# Designing a minibinder against nitrogen regulatory protein

The target is the nitrogen regulatory protein Enzyme IIA-NTR.

Target sequence: MALADLLQQDAIIPALKVNSKKQLLQELAAKAARITGVSEREVFDVILQREKLGSTGVGHGIAIPHGKLNSIQQITGVFARLETPVDFEALDDQPVDLVFLLLAPEGAGADHLKALSRIARALRDPELVAKLRATDSDTAIYAFLNQEQATAA

Starting binder sequence: MLTPEERRRLERRRRRWRAFMKQFMRVVEAEERRGREVSEEEYERAVAEADRLYERMLREAAEEEQ

Computed backbone of the complex, before any changes:
């Protein structure tokens, strides 16, 4: 599954300006609500409750906030590049500037975990990350995320 | 100020979160080596274990809220 299979092009926020983890989650929920038609409050509540169990900041400036919803029928993503990194209580204590929100139907089972792992793997690629950090073009970001990741030697 | 019980609840949640994150990163690494050093069966077992830890984290938090 290519990473762009989790995103529509209009699900990219190329230059998001936020000052806190909560504000970031609110903005992601607002974008996801516009894409899915699900209420912004429902999305925000789900991802906030997941974050309360432990941060989804996986390190190196990357976070993958996520949650399960009854009101969607397929896995849905939102990608944001932040203008200024924010504290996300990440595993390595580094602030976060690249964020991939993932929403899954309640019945997704292991597909949810497989999608999360593919996101995490892709965003550990230093060449991809450098490209994502170097642009505020949603078209360029979508193209970079749609590229086939190289197989490790 | 957290009561002793609230502190113990937070510590349990943090332990479960760390256990999940550790296994999740193993899945990420296994996917990278899939079809070479890691068989499909090994990959699927790693995913199933991560899913089990994820669901345990959700279930036990819900029980603590009751």
């Amino acid at each position: 599954m290519a990473l762009a299979d989790l995103l529509q092009q209009d699900a990219i926020i190329p230059a998001l300006k936020v000052n806190s983890k909560k504000q970031l989650l609110q903005e992601l929920a607002a974008k996801a609500a516009r894409i899915t038609g699900v209420s912004e409050r429902e999305v925000f509540d789900v991802i906030l409750q997941r974050e309360k169990l432990g941060s989804t900041g996986v390190g190196h400036g990357i976070a993958i906030p996520h949650g399960k919803l009854n009101s969607i029928q397929q896995i849905t993503g939102v990608f944001a590049r932040l203008e200024t990194p924010v504290d996300f209580e990440a595993l390595d204590d580094q602030p976060v500037d690249l964020v991939f929100l993932l929403l899954a139907p309640e019945g997704a089972g292991a597909d949810h975990l497989k999608a999360l792992s593919r996101i995490a793997r892709a965003l550990r690629d230093p060449e991809l990350v450098a490209k994502l950090r170097a642009t505020d073009s949603d078209t360029a970001i979508y193209a970079f995320l749609n590229q086939e990741q190289a197989t490790a030697a | 100020m957290l009561t002793p019980e609230e502190r113990r609840r937070l510590e349990r949640r943090r332990r479960r979160w760390r256990a999940f994150m550790k296994q999740f990163m193993r899945v990420v690494e296994a996917e990278e080596r899939r079809g070479r050093e890691v068989s499909e069966e090994e990959y699927e077992r790693a995913v199933a274990e991560a899913d089990r830890l994820y669901e345990r984290m959700l279930r036990e938090a819900a029980e603590e809220e009751q």

Every statement about binding here comes from a prediction, and the structures too are computed rather than measured.

1. The first round makes the replacements R13L and E29Q in the binder, and predicted affinity falls. Leu13 rests against target Leu53, which Arg13 only grazed, while Gln29 gives up the faint contact of Glu29 with target Arg124. Removing a negative charge near that arginine may outweigh the added hydrophobic contact, but the two effects cannot be separated. The starting design remains the baseline, the best design so far, on which each round builds.

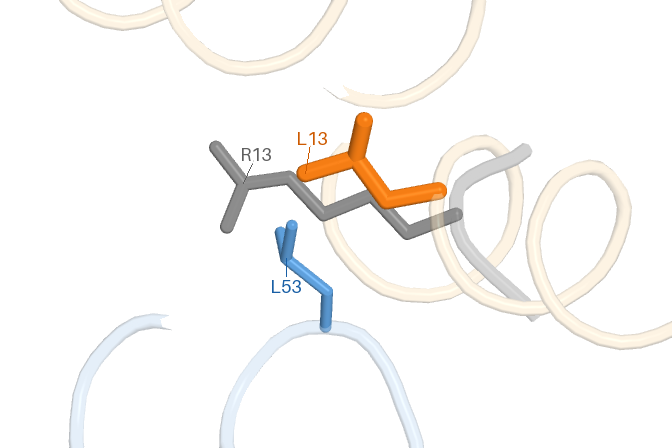
R13L beside target Leu53, with the old side chain in gray, the new one in orange and the target in blue. In every panel, a dashed line is a polar contact in that particular model; the text counts only contacts that most of the models share.

2. E31R with E44P is predicted to be severely damaging. In the baseline, binder Glu31 hydrogen-bonds to target Ser117 and forms a salt bridge with Arg118, while binder Glu44 pairs with target Lys114. The variant cannot be placed reliably. Plausibly, arginine is repelled by this positive surface, while proline both removes a charge partner and disturbs the binder's second helix.

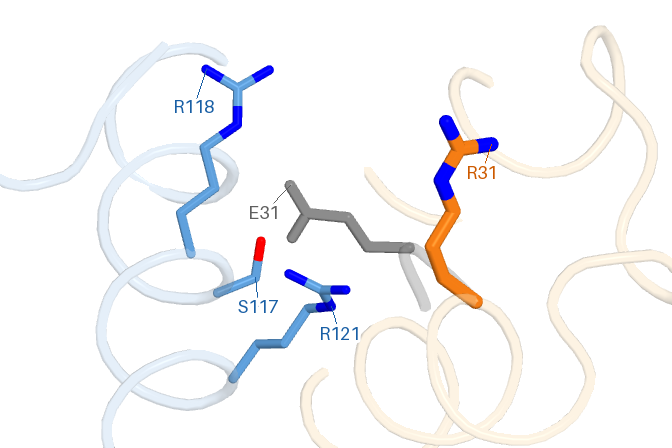
E31R with target Ser117, Arg118 and Arg121, the variant laid onto the earlier design's pose.

3. With Y43S and A50G, the design ranks far worse. Binder Tyr43 only brushed target Lys114 and Ser117, and binder Ala50 scarcely reached target Leu113. Such light contacts do not explain the loss, and the variant has no trustworthy pose. One possibility is that shrinking both side chains, with flexible glycine in a helix, weakens the binder's own fold.

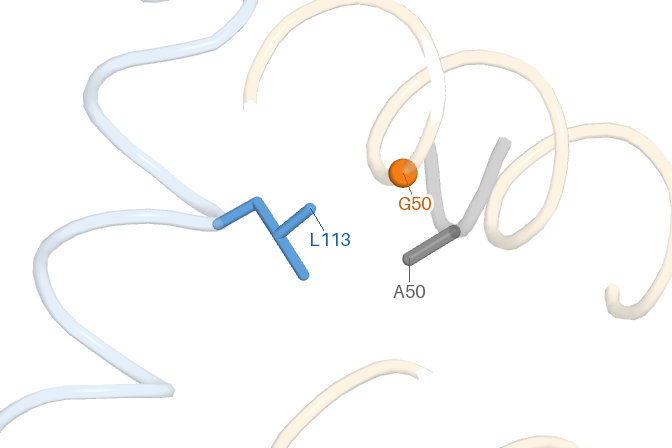
A50G beside target Leu113.

4. W17L and V28Y together are predicted to diminish binding. Trp17 lay against target Gly54, Ser55 and Leu91 and hydrogen-bonded to the Ser55 backbone; leucine, whose side chain has no donor, keeps only Leu91. Tyr28 makes hydrogen bonds to target Ser117 and Arg121 but lacks valine's contact with Ala120. The binder shifts and its Phe20 leaves target Leu113, suggesting that the new bonds come at a cost to the overall fit.

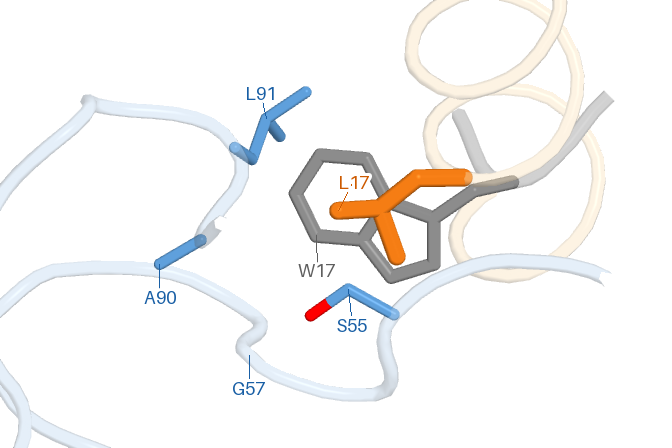
W17L with target Ser55, Gly57, Ala90 and Leu91, the old binder laid onto the new pose.

5. The pair E29D and A50L is computed to be favorable. Asp29 forms a salt bridge with target Arg124, which the longer glutamate hardly engaged, and Leu50 settles against target Leu113, which alanine only skimmed. Binder Phe24 also trades target Leu113 for Ile64. A better-placed charge, fuller hydrophobic packing or both could account for the gain. Both replacements enter the baseline.

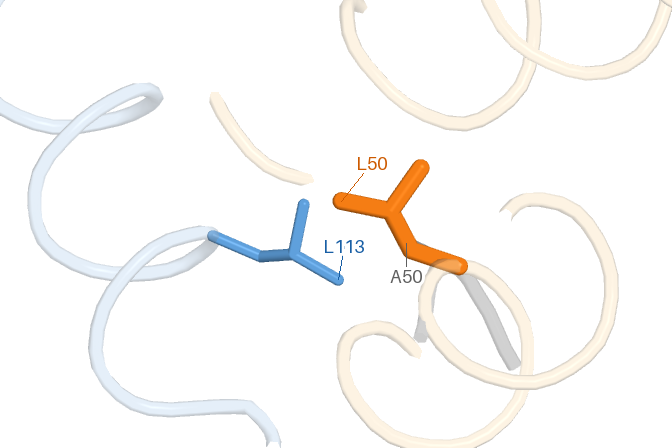
A50L beside target Leu113.

6. Combining R13L with V28A makes predicted affinity fall. Leu13 again meets target Leu53. Ala28 keeps target Ser117 and Arg121 but no longer reaches Arg124, and binder Phe20 and Tyr54 lose their respective contacts with target Leu113 and His66. Alanine may fill this site less well than valine, although R13L, now present in two unfavorable pairs, could also be responsible.

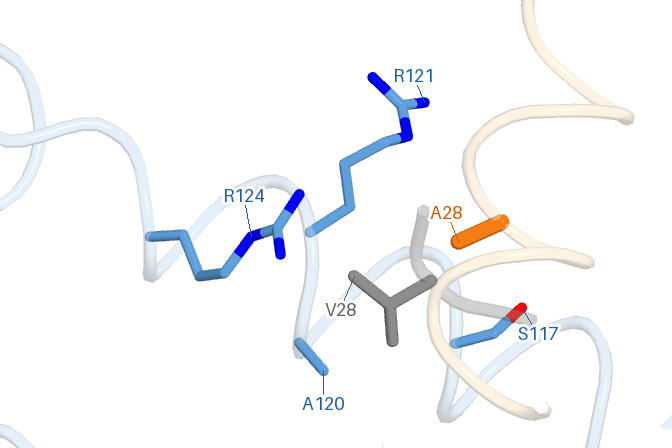
V28A with target Ser117, Ala120, Arg121 and Arg124.

7. V47Q with L50W ranks far worse than the baseline. Binder Val47 lay along target Lys114, and binder Leu50 against target Leu113; the variant's placement is too uncertain to give new contacts. Polar glutamine may be a poor partner for the hydrocarbon stem of lysine, or tryptophan's fused rings may not fit here.

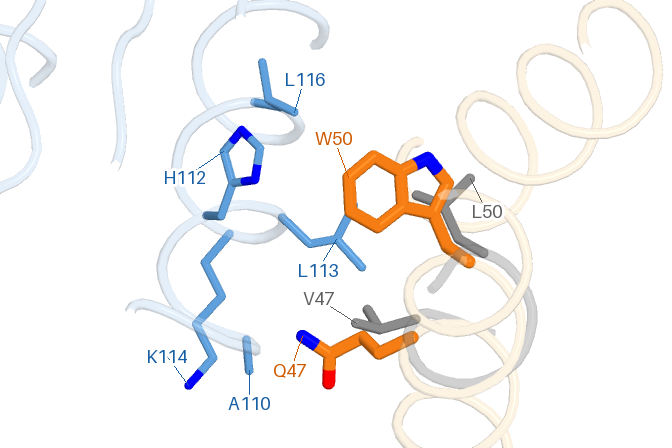
L50W and V47Q with target Ala110, His112, Leu113, Lys114 and Leu116.

8. This round introduces E44W and D51F, and predicted affinity falls sharply. Glu44 supplied the salt bridge to target Lys114, and Asp51 sat against target Ala110 and Leu113. No dependable pose emerges with the aromatic residues. As in round 2, losing Glu44 accompanies a large drop, which hints that its charge matters, though crowding by either ring is also possible.

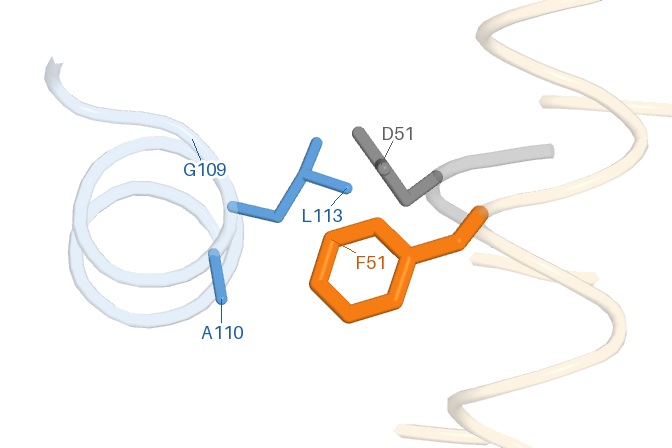
D51F with target Gly109, Ala110 and Leu113.

9. D29R and Y43A are computed to be strongly unfavorable. Neither new side chain holds a contact with the target. Reversing the charge at position 29 removes the salt bridge to target Arg124, and binder Glu31 also loses its bridge to target Arg118. Poorer charge pairing is a likely cause, but Tyr43, though only lightly touching the target, was also shortened in round 3 and may support the fold.

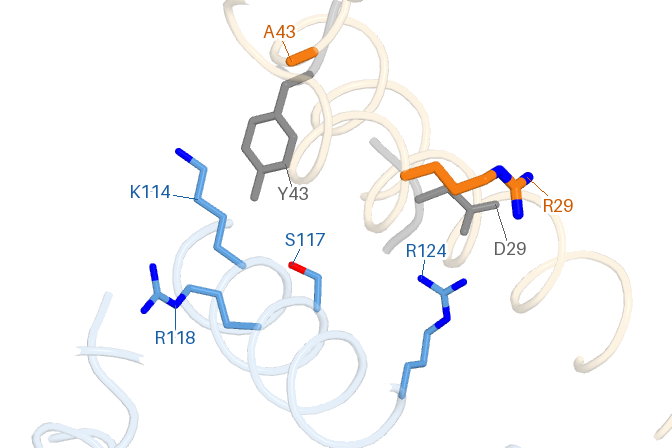
D29R and Y43A with target Lys114, Ser117, Arg118 and Arg124.

10. L50V together with Y54T is predicted to diminish binding greatly. Val50 still touches target Leu113, as leucine did. Thr54, however, keeps none of tyrosine's packing against target His66, His112 and Leu113. The missing ring is the more obvious suspect, though both new residues are beta-branched and tend to suit helices less well.

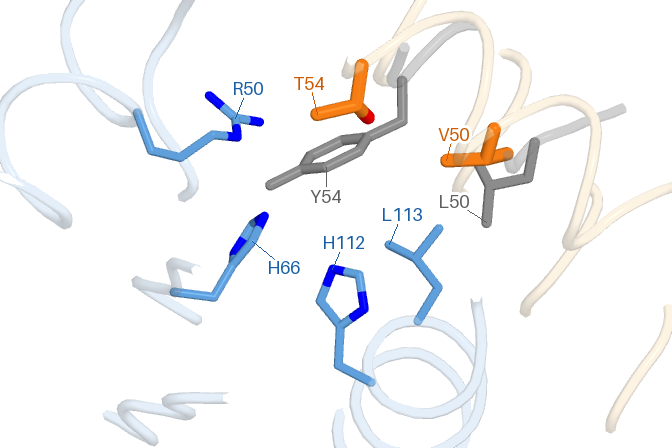
Y54T and L50V with target Arg50, His66, His112 and Leu113.

11. The replacements E32D and L50Y are predicted to be tolerated, with little net change. Asp32 forms a salt bridge with target Arg121, which Glu32 only grazed, and Tyr50 takes over leucine's contact with target Leu113. Binder Phe24, Val27 and Val47 gain contact with that same leucine, while binder Phe20 loses it and binder Val28 leaves target Arg124. Gains and losses appear to cancel, and neither replacement is kept.

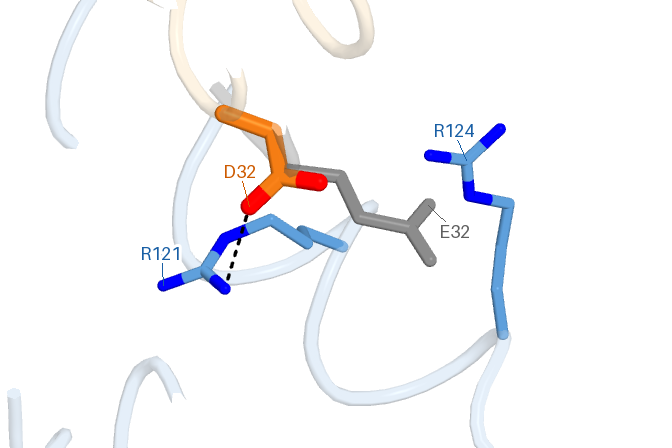
E32D with target Arg121 and Arg124.

12. With R13I and M21Y, the binder ranks worse. Ile13 meets target Leu53 more fully than arginine did. Tyr21 retains methionine's contact with target Val58, adds a hydrogen bond to its backbone and reaches target Leu91. These local gains do not explain the outcome. The cost may lie farther along the helix, where binder Glu31 loses its salt bridge to target Arg118.

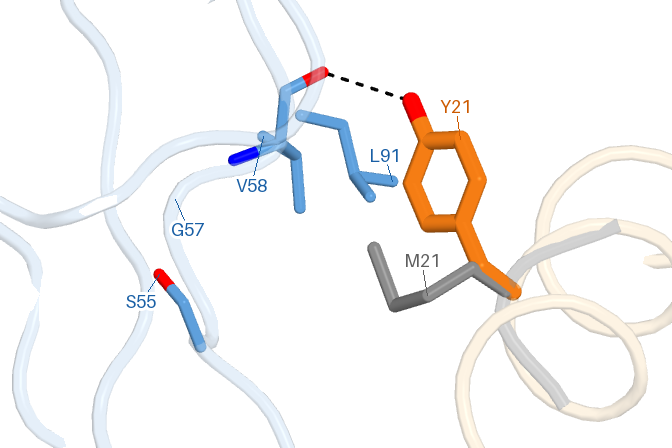
M21Y with target Ser55, Gly57, Val58 and Leu91.

13. E31Y with E55D is predicted to be damaging. Tyr31 lies against target Met1 and Arg118, but cannot form glutamate's salt bridge with that arginine and no longer touches Arg121. The shorter Asp55 loses the faint contact of Glu55 with target Lys68. Together with rounds 9 and 12, this suggests that target Arg118 is best served by an acidic partner.

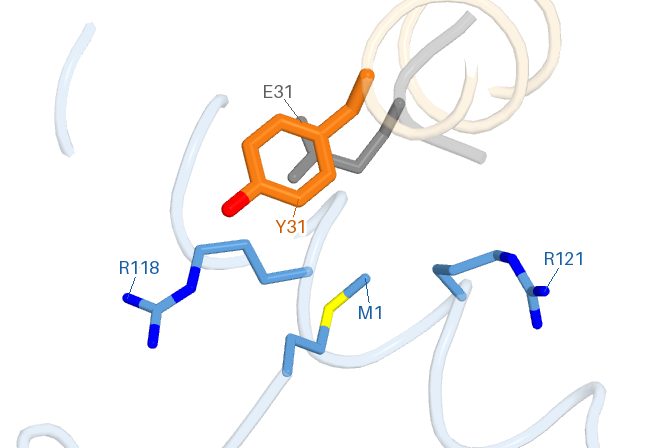
E31Y with target Met1, Arg118 and Arg121.

14. W17H and L58M come next, and predicted affinity rises. His17 gives up tryptophan's contact with target Leu91 but keeps the hydrogen bond to the Ser55 backbone, adds bonds to target Arg50 and the Gly54 backbone, and touches Leu53. A compact polar ring seems well suited to this loop's exposed backbone. Met58 nestles against target Leu53, which Leu58 hardly reached, and binder Arg13 joins it there. Neither replacement can be credited alone, and both join the baseline.

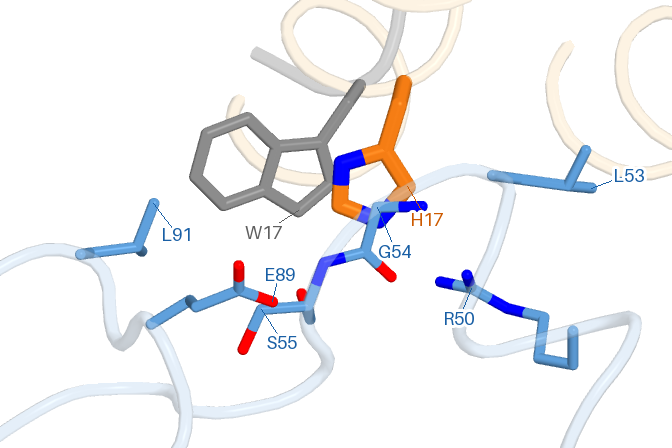
W17H with target Arg50, Leu53, Gly54, Ser55, Glu89 and Leu91.

15. R9A with D51S leaves predicted affinity essentially unchanged. Binder position 9 makes no lasting target contact as either arginine or alanine. Ser51 only skims target Ala110 and Leu113, where aspartate sat more snugly, so that packing appears to contribute little. The baseline stays as it is.

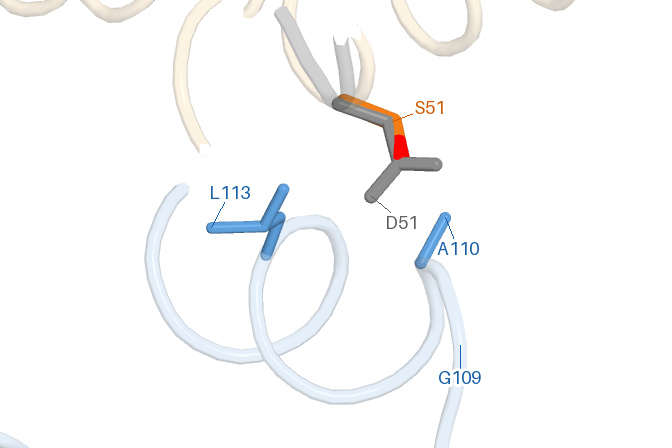
D51S with target Gly109, Ala110 and Leu113.

16. The pair F24D and M25D is computed to be unfavorable. Phe24 covered a largely nonpolar target patch of Ile64, Leu116, Ser117 and Ala120, whereas Asp24 offers only a hydrogen bond to Ser117. Asp25 gains a salt bridge to target Arg124, which methionine merely brushed. The new polar contacts probably cannot repay the lost hydrophobic packing, even beside such a positive surface.

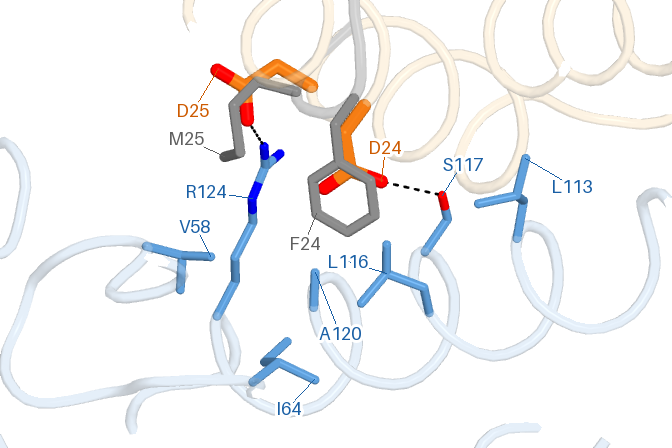
F24D and M25D with target Val58, Ile64, Leu113, Leu116, Ser117, Ala120 and Arg124.

17. D51S returns alongside L53I, and the design ranks about the same. Serine again loosens the contact with target Ala110 and Leu113, while binder position 53 has no stable contact with the target as leucine or isoleucine. The agreement with round 15 strengthens the inference that Asp51 is dispensable. Neither replacement is carried forward.

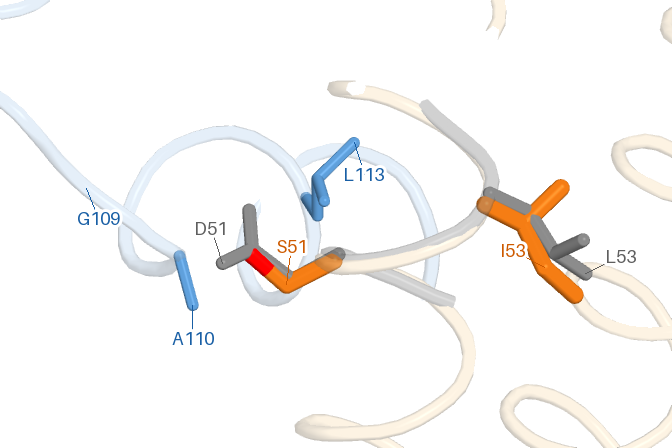
D51S and L53I with target Gly109, Ala110 and Leu113.

18. F20L and Y43W are predicted to diminish binding. Leu20 contacts target Leu53 in place of phenylalanine's partner, Leu113, and Trp43 presses against target Lys114 more than tyrosine did. Meanwhile, binder Arg13 and His17 lose target Leu53, and binder Phe24 loses target Ile64. The rearranged packing seems a poorer fit, though either replacement could be the cause.

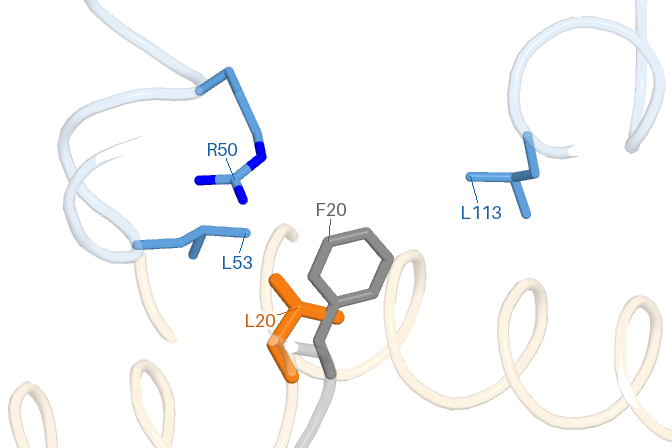
F20L with target Arg50, Leu53 and Leu113.

19. L50A with R56Q is computed to be roughly neutral. Ala50 still contacts target Leu113, and binder position 56 has no steady partner on the target before or after. Leucine thus seems unnecessary at position 50 in this setting, which hints, without proving it, that E29D mattered more in round 5. The baseline is retained.

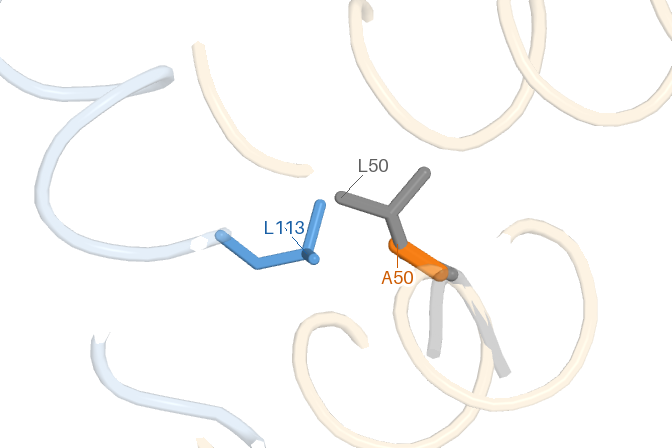
L50A beside target Leu113.

The best design overall is the baseline from round 14, which carries W17H, E29D, A50L and L58M. It ranks far better than the starting design, and its interface is predicted with confidence.

Final binder sequence: MLTPEERRRLERRRRRHRAFMKQFMRVVDAEERRGREVSEEEYERAVAELDRLYERMMREAAEEEQ

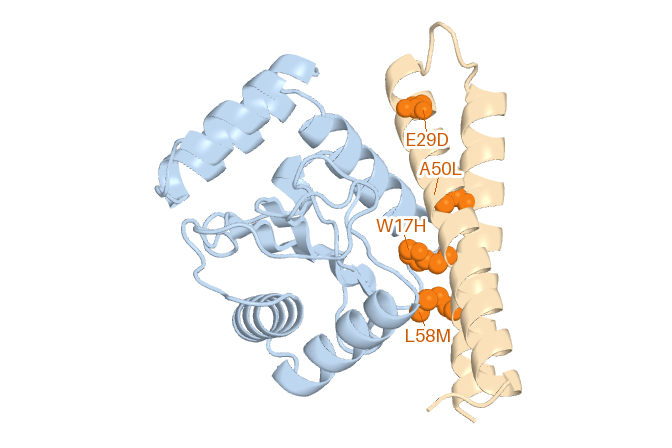
The final complex, with the target in pale blue, the binder in pale orange and side chains that differ from the start as orange spheres.

Since the replacements come in pairs, preferences at single positions are inferences. The predictions favor acidic side chains facing the target's positively charged helix: binder Asp29 and Glu32 for target Arg124, binder Glu31 for target Arg118, and binder Glu44 for target Lys114. They also favor aromatic and nonpolar packing along that helix. Binder Phe20 and Tyr54 cover target Leu113, binder Phe24 spans target Ile64, Leu116 and Ala120, and the compact binder residues Val28 and Val47 sit beside the charge pairs.

At the target's Gly54 and Ser55 loop, the favored arrangement is a hydrogen-bonding ring at binder position 17, histidine in the best design, with binder Met57, Met58 and Ala61 around target Leu53. Binder position 50 accepts alanine, leucine or tyrosine, and position 51 accepts serine.

The predictions disfavor designs that remove or reverse the charges at binder positions 29, 31 and 44, give up the rings at 20, 24 and 54, shorten Tyr43, or put proline or glycine into the second helix. Added contacts alone are a poor guide, since several variants gain them and still rank worse. The favored designs keep the aromatic packing and the main charge pairs together.